# Substitutions in a minibinder designed against ribonuclease VapC

Target, ribonuclease VapC from Gammaproteobacteria: MLVDTDVLIWSFRGRESARAAIDEASPVALSIITYMELVQGVHNKVELQRLRASIRTQDWQIAGLTEEVGARATTYVEAYALSDGLGLADALIAATATLRGDALLTGNTRHYRCIPGLVLVSYVPD

Starting binder, 85 residues: SELRASFLRRLRRRLPEYGDGVEDLWDELSGPIEELEREARAEYEEIMRERAEEGDGDDDSMSLGLMLDDLFAKILERIRARIAQ

This is the structural model for those sequences.
Amino acid sequence: MLVDTDVLIWSFRGRESARAAIDEASPVALSIITYMELVQGVHNKVELQRLRASIRTQDWQIAGLTEEVGARATTYVEAYALSDGLGLADALIAATATLRGDALLTGNTRHYRCIPGLVLVSYVPD
Amino acid sequence: SELRASFLRRLRRRLPEYGDGVEDLWDELSGPIEELEREARAEYEEIMRERAEEGDGDDDSMSLGLMLDDLFAKILERIRARIAQ
């Protein structure tokens, strides 16, 4: 399952419900967009190394940006940015999920409901 | 404890062949696990103290979750080593 940035942030802030939801989503993947957003949230190189170690130890896969991901995200932005406010990062994450055939675990299901063929798994912070 | 319950849930998923038996392994290793927990807490408190001294008052940092993942990995390694015996 592909895990969205917001769920991973909740988990890294120590929210048990997010940590449990990610464990249930195994095998876990995240977009490189999500990885870069997590890196922006660390404070120093020690935390960066811990983030990398956490991903490696848990055997999470980082899905890169391919030409096909870029092309599909472009199609989503053209179709949904004006009508639904679809953001660039969300379009790239959605394209990653649909090209992989993965469901997306997210707390922002309304951001993605416009995307055809994307299976959403909702996380609600308790 | 809430941490024990949470980690046991993850351990059962990571070691499905042991099911509820991971609880017995945890209890057998309670001394070493408590030491790992104390070390992780001390490191986390030092990090948060240094940030408070630097004027970085971000209570929503990822430090806690990253420390919990480190702690879980050490506990899992300890349990796997015990299983291999």
């Amino acid at each position: 399952m592909l895990v969205d940035t917001d769920v991973l942030i909740w988990s890294f802030r120590g929210r048990e419900s997010a940590r449990a939801a990610i464990d249930e989503a195994s095998p876990v993947a995240l977009s490189i967009i999500t990885y870069m957003e997590l890196v922006q949230g660390v404070h120093n190189k020690v935390e960066l190394q811990r983030l990398r170690a956490s991903i490696r130890t848990q055997d999470w896969q980082i899905a890169g940006l391919t030409e096909e991901v870029g092309a599909r995200a472009t199609t989503y932005v053209e179709a949904y940015a004006l009508s639904d406010g679809l953001g660039l990062a969300d379009a790239l994450i959605a394209a990653t999920a649909t090209l992989r055939g993965d469901a997306l675990l997210t707390g922002n299901t309304r951001h993605y409901r416009c995307i055809p063929g994307l299976v959403l798994v909702s996380y609600v912070p308790d | 404890s809430e941490l024990r319950a949470s980690f046991l849930r993850r351990l059962r998923r990571r070691l499905p062949e042991y099911g509820d038996g991971v609880e017995d392994l945890w209890d057998e290793l309670s001394g070493p696990i408590e030491e790992l927990e104390r070390e992780a807490r001390a490191e986390y408190e030092e990090i948060m103290r240094e940030r408070a001294e630097e004027g970085d008052g971000d209570d929503d940092s990822m430090s806690l979750g990253l420390m919990l993942d480190d702690l879980f990995a050490k506990i899992l390694e300890r349990i796997r080593a015990r299983i291999a015996q």

The site was largely helical, with a hydrophobic patch (target F12, L38, V42 and L51) bordered by charged and polar residues. The binder's third helix set M62 and L66 against this patch, with G65 beside the target backbone and D69 paired with target R19. Its first helix reached target E16 and D23, and its second reached target E47 and R50.

All structures and binding outcomes here were computed, not measured. Each step was compared with the parent sequence, the best design up to that point.

## Step 1: R10K+L66Y

In our computational screen, R10K+L66Y was predicted to leave binding about unchanged. Lysine reproduced the arginine's contacts, including the salt bridge to target D23. Tyrosine still lay against target F12, R50 and L51 but lost E47, while binder M62 and S63 also shed contacts. The parent sequence was kept.

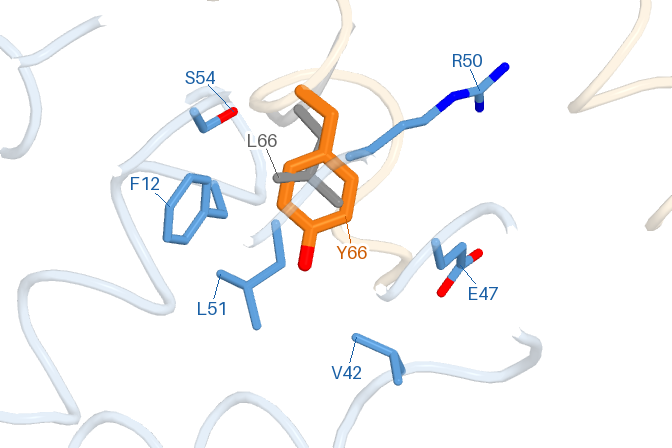
L66Y near target F12, R50 and L51, with the old side chain gray, the new one orange and target residues blue. These views use one predicted model apiece and draw its polar contacts as dashes; the discussion ignores those that don't recur across predictions.

## Step 2: R51A+D56N

For R51A+D56N, the model expected binding to hold. Alanine removed the salt bridge from binder position 51 to target E47, suggesting that this pair contributed little. Loop position 56 made no lasting contact in either form. Neither substitution was retained.

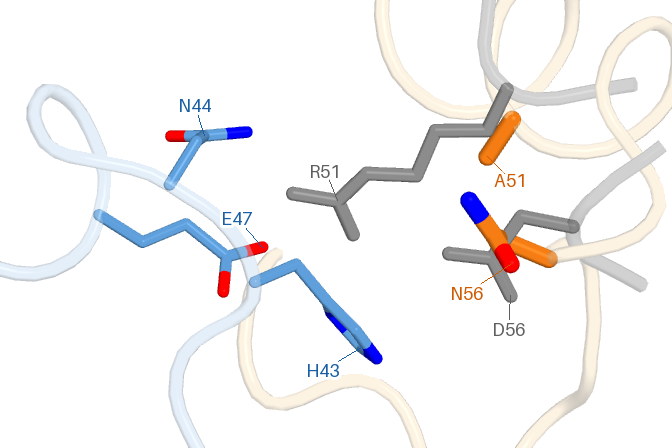
R51A+D56N with target H43, N44 and E47.

## Step 3: E2G+D56N

Under the E2G+D56N variant, interaction with the target was predicted to be essentially unaffected. Binder E2 had only grazed target E16, and neither new residue engaged the target. Contacts elsewhere were traded with no net benefit, and the parent sequence stood.

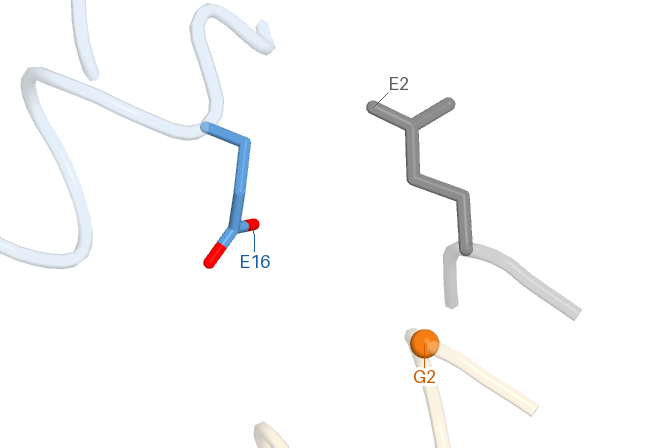
E2G beside target E16.

## Step 4: M62Q+S63P

With M62Q+S63P, the target was expected to be held more weakly. The model could not place this variant reliably, and it was dropped. Binder M62 had nestled among target F12, L38, G41 and V42, a setting ill suited to a polar amide. Proline could not supply the serine's hydrogen bond to target E47 and may have disturbed the helix, so either substitution could have been responsible.

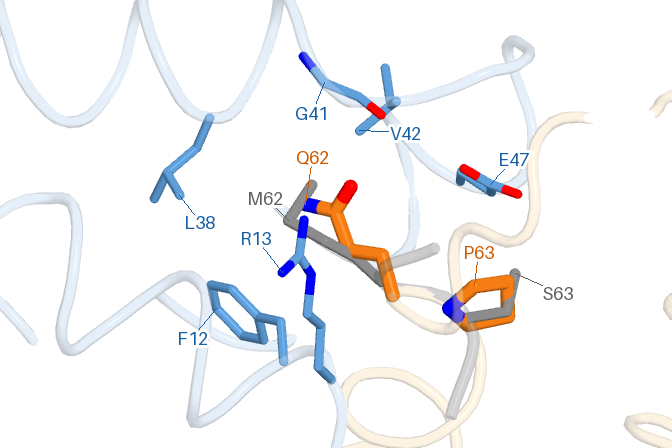
M62Q+S63P with target F12, L38, G41, V42 and E47.

## Step 5: I47L+D60S

In the screen, I47L+D60S was predicted to make little difference to binding. Binder position 47 exchanged a marginal contact with target R50 for one with E47. Serine at 60 preserved the backbone hydrogen bond to target R13, which need not depend on an acidic side chain. The parent sequence remained.

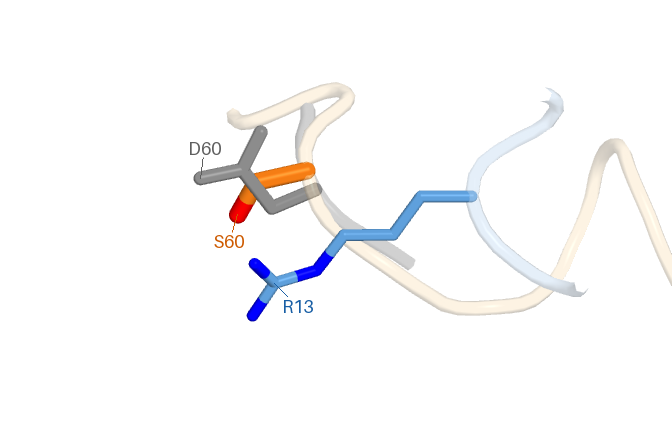
D60S beside target R13.

## Step 6: G65S+D69N

For G65S+D69N, the model expected binding to fall sharply. No dependable complex emerged, and the pair was rejected. Binder G65 had formed a backbone-to-backbone hydrogen bond with target F12, an approach that probably left little room for a side chain. Asparagine also removed the charge behind binder D69's salt bridge to target R19. The two effects could not be separated.

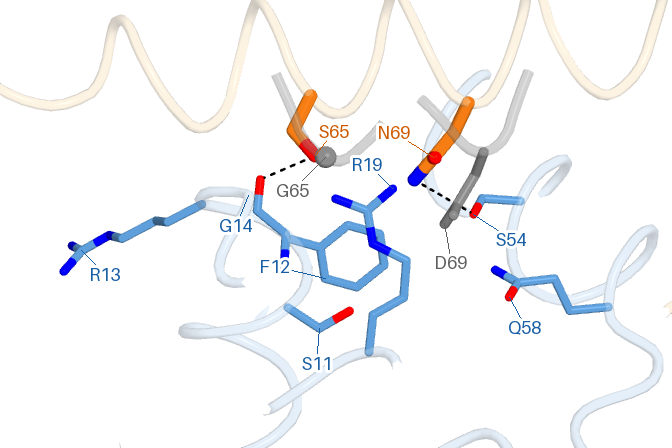
G65S+D69N with target F12, R19, S54 and Q58.

## Step 7: L66W+L68I

Under the L66W+L68I variant, interaction was predicted to be disfavoured. The binder's placement became uncertain, and the parent sequence was kept. Tryptophan may have been too bulky for the space among target F12, R50 and L51. Alternatively, β-branched isoleucine may have suited the helix less well than binder L68, which had rested against target R19.

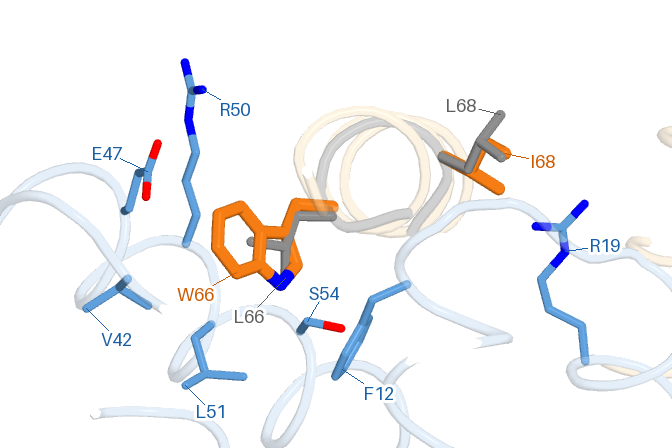
L66W+L68I with target F12, R19, R50 and L51.

## Step 8: D60G+G65D

With D60G+G65D, the modelled hold on the target was much weaker. The variant found no trustworthy binding position and was discarded. Glycine removed the side chain lying against target R13, while aspartate put bulk and charge where binder G65 had met the target backbone. Together with step 6, this suggested crowding at position 65, although neither step isolated it.

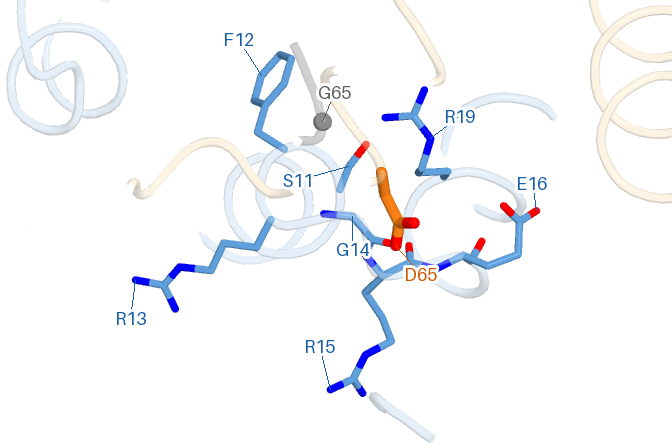
G65D overlaid on the parent's pose, near target F12, R13, G14 and R19.

## Step 9: R10I+L66H

In our screen, R10I+L66H was predicted to weaken binding greatly. The model gave no reliable arrangement, and neither substitution went forward. Isoleucine could not reproduce binder R10's polar bonds to target D23 and Q58. Histidine brought a polar ring to target F12 and L51, plausibly a poor replacement for leucine.

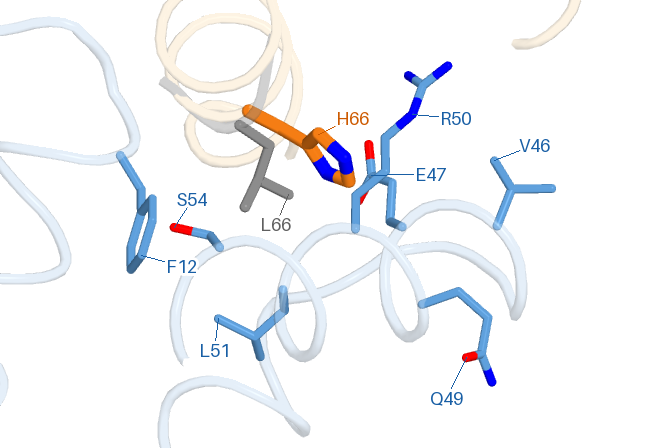
L66H overlaid on the parent's pose, near target F12, R50 and L51.

## Step 10: R13G+M62E

For R13G+M62E, the model expected a large fall in binding. This variant also lacked a credible docked structure and was dropped. Glycine removed binder R13's reach to target D23 and E24 and could have loosened the first helix. Glutamate at 62 would have pressed a charge against target F12 and L38, echoing the polar replacement in step 4.

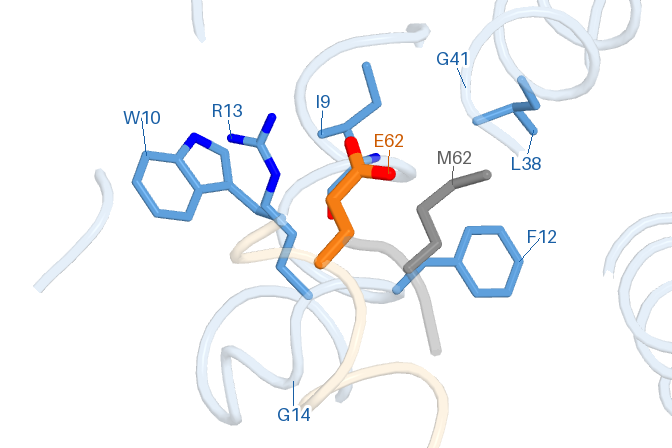
M62E overlaid on the parent's pose, near target F12, L38 and G41.

## Step 11: R10I+D56E

Under the R10I+D56E variant, interaction was predicted to be disfavoured. The complex was too uncertain to interpret, and the parent sequence stayed. Binder position 56 had lain outside the interface and tolerated asparagine, making isoleucine at 10 the likelier cause, through its branched shape or the lost polar bonds.

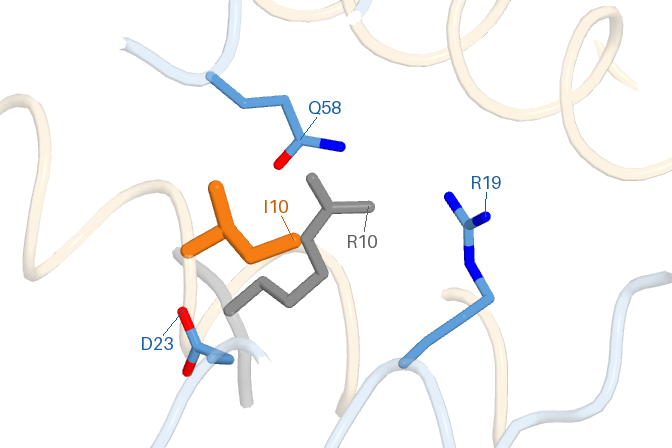
R10I with target R19, D23 and Q58.

## Step 12: S63L+L66F

With S63L+L66F, the target was expected to be held much more tightly. Leucine at 63 gave up the hydrogen bond to target E47 and leaned against R50. Phenylalanine at 66 kept target F12, R50 and L51 and reached V42 in place of E47.

The ring probably filled the hydrophobic patch better than leucine, without tyrosine's hydroxyl, histidine's polarity or tryptophan's bulk. Neither substitution was tested alone, so the credit belonged to the pair. This variant became the parent sequence.

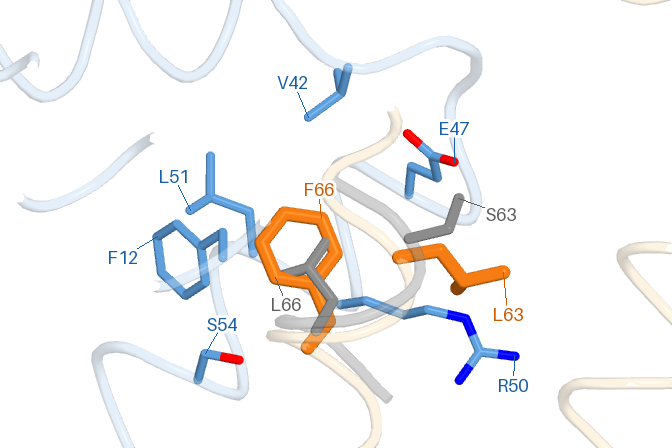
S63L+L66F with target F12, V42, E47, R50 and L51.

## Step 13: R9E+D58N

In the screen, R9E+D58N was predicted to weaken binding. Reversing the charge at binder position 9 broke its salt bridge to target E16. Asparagine at 58 gained a hydrogen bond to target H43, apparently too little to compensate. The pair was not kept.

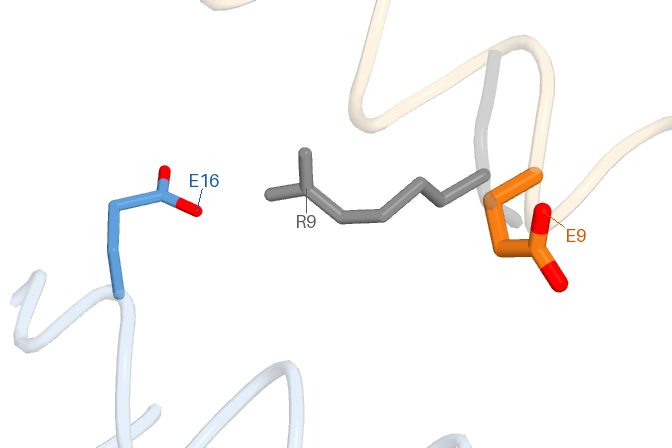
R9E beside target E16.

## Step 14: E54A+L64Y

For E54A+L64Y, the model expected binding to fall. Binder position 54 stayed clear of the target, and tyrosine at 64 lay against target G14 as leucine had. However, binder M62 lost target L38 and binder L63 shifted from target R50 to E47, hinting that the larger ring displaced its helix. The parent sequence was retained.

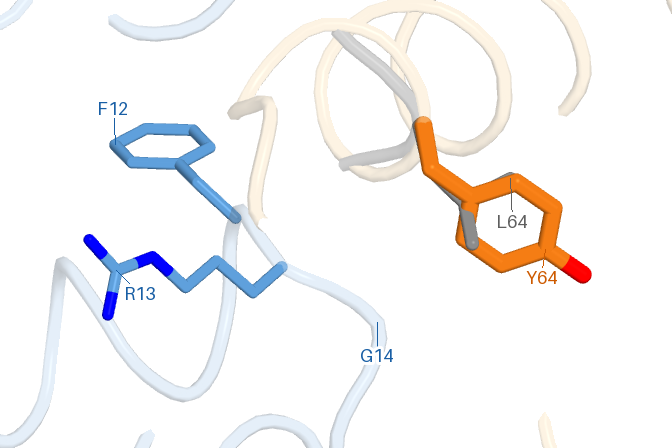
L64Y with target F12, R13 and G14.

## Step 15: E2R+R10M

Under the E2R+R10M variant, interaction was predicted to be favoured. Binder position 2 had no persistent contact before or after. In this parent, binder R10 hydrogen-bonded to target Q58 but sat near the like-charged R19 and no longer formed a salt bridge with D23. Methionine only brushed these residues, and binder R14 gained a hydrogen bond to the target T57 backbone.

Relief of repulsion was a plausible explanation, though E2R may have contributed. Given the R10I results, an unbranched side chain may also have mattered. This variant became the parent sequence.

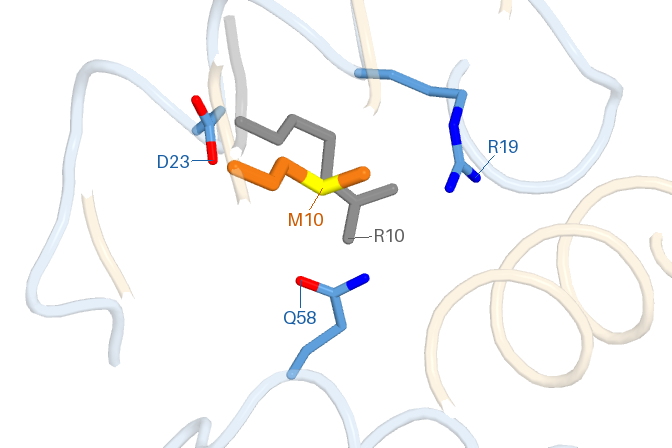
R10M with target R19, D23 and Q58.

## Step 16: L64Y+I79F

With L64Y+I79F, the target was expected to be held far more weakly. Tyrosine again met target G14, and binder position 79 remained off the interface. Binder S6 lost its hydrogen bond to target E16, while binder R13 traded its salt bridge with target D23 for hydrogen bonds to Q58. These shifts did not clearly explain so large a drop. The variant was rejected.

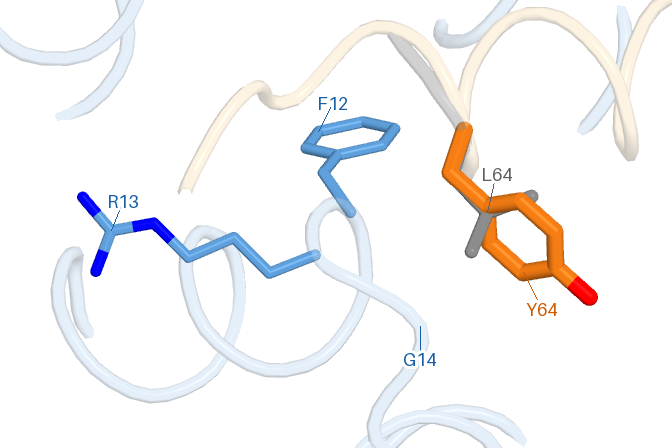
L64Y beside target G14 and neighbouring F12 and R13.

## Step 17: M10Q+L64M

In our screen, M10Q+L64M was predicted to leave binding roughly unchanged. Glutamine lay against target D23 and restored the hydrogen bond to Q58, consistent with position 10 accepting a neutral, unbranched chain. Methionine at 64 moved the contact from target G14 to R13. The parent sequence stood.

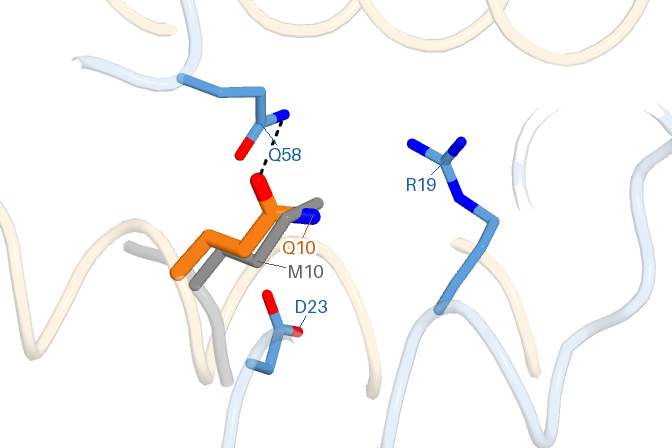
M10Q with target R19, D23 and Q58.

## Step 18: E43A+I47L

For E43A+I47L, the model expected binding to fall. Alanine removed binder E43's salt bridge to target R50, although leucine at 47 settled closer against that arginine. Since I47L had been tolerated in step 5, on an earlier parent, the lost bridge was the likelier cause. Neither substitution was kept.

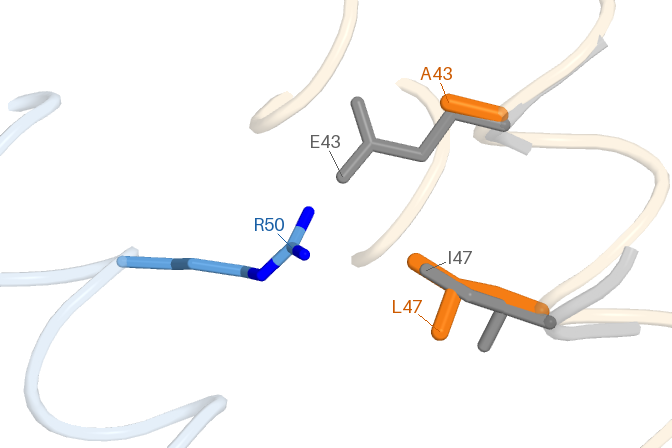
E43A+I47L around target R50.

## Step 19: D56H+D60E

Under the D56H+D60E variant, interaction was predicted to be largely unaffected. Binder position 56 again stayed off the target, and glutamate at 60 kept the aspartate's contacts with target R13, including the backbone hydrogen bond. The parent sequence was unchanged.

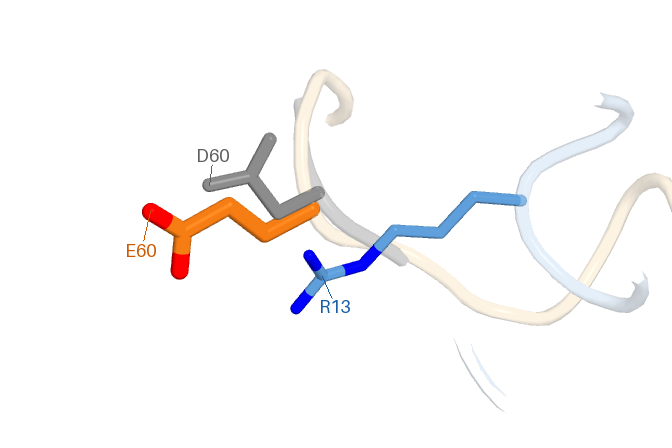
D60E beside target R13.

## The resulting design: E2R+R10M+S63L+L66F

The best design came from step 15 and combined E2R+R10M with S63L+L66F. It was predicted to bind far better than the starting binder, with a confidently modelled interface.

Final binder: SRLRASFLRMLRRRLPEYGDGVEDLWDELSGPIEELEREARAEYEEIMRERAEEGDGDDDSMLLGFMLDDLFAKILERIRARIAQ

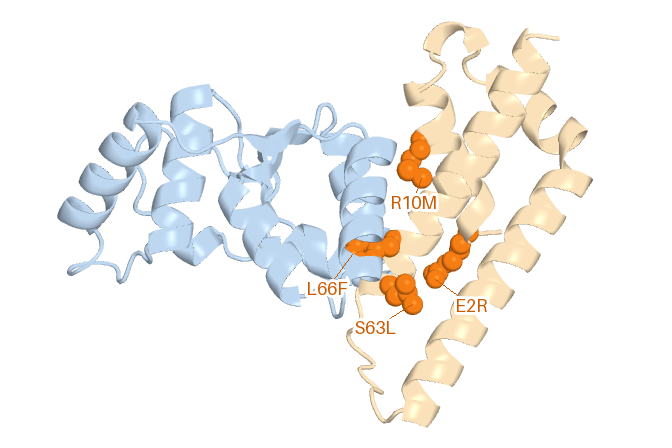
The final complex, with the target pale blue, the binder pale orange and side chains that differ from the start as orange spheres.

## What the predictions favoured at this site

The binder's third helix carried the core of the interface. The predictions favoured nonpolar side chains there: M62 against target F12 and L38, F66 against target F12, V42 and L51, and L63 along target R50. Binder G65 allowed a close backbone approach, beside D69, which bonded to target R19, S54 and Q58.

Around this core, they favoured complementary charges, with binder R9 at target E16, binder R13 at target D23 and binder E43 at target R50. Position 10, close to target R19, fared best with neutral, unbranched methionine or glutamine. Position 56 tolerated asparagine and histidine, position 60 tolerated serine and glutamate, and binder R51's salt bridge appeared dispensable.

The predictions argued against polar residues at binder position 62, a side chain at 65, histidine or tryptophan at 66, tyrosine at 64, isoleucine at 10 and an acid at 9. Because every step paired two substitutions, these single-position preferences remained inferences, best supported where a pattern recurred with different partners.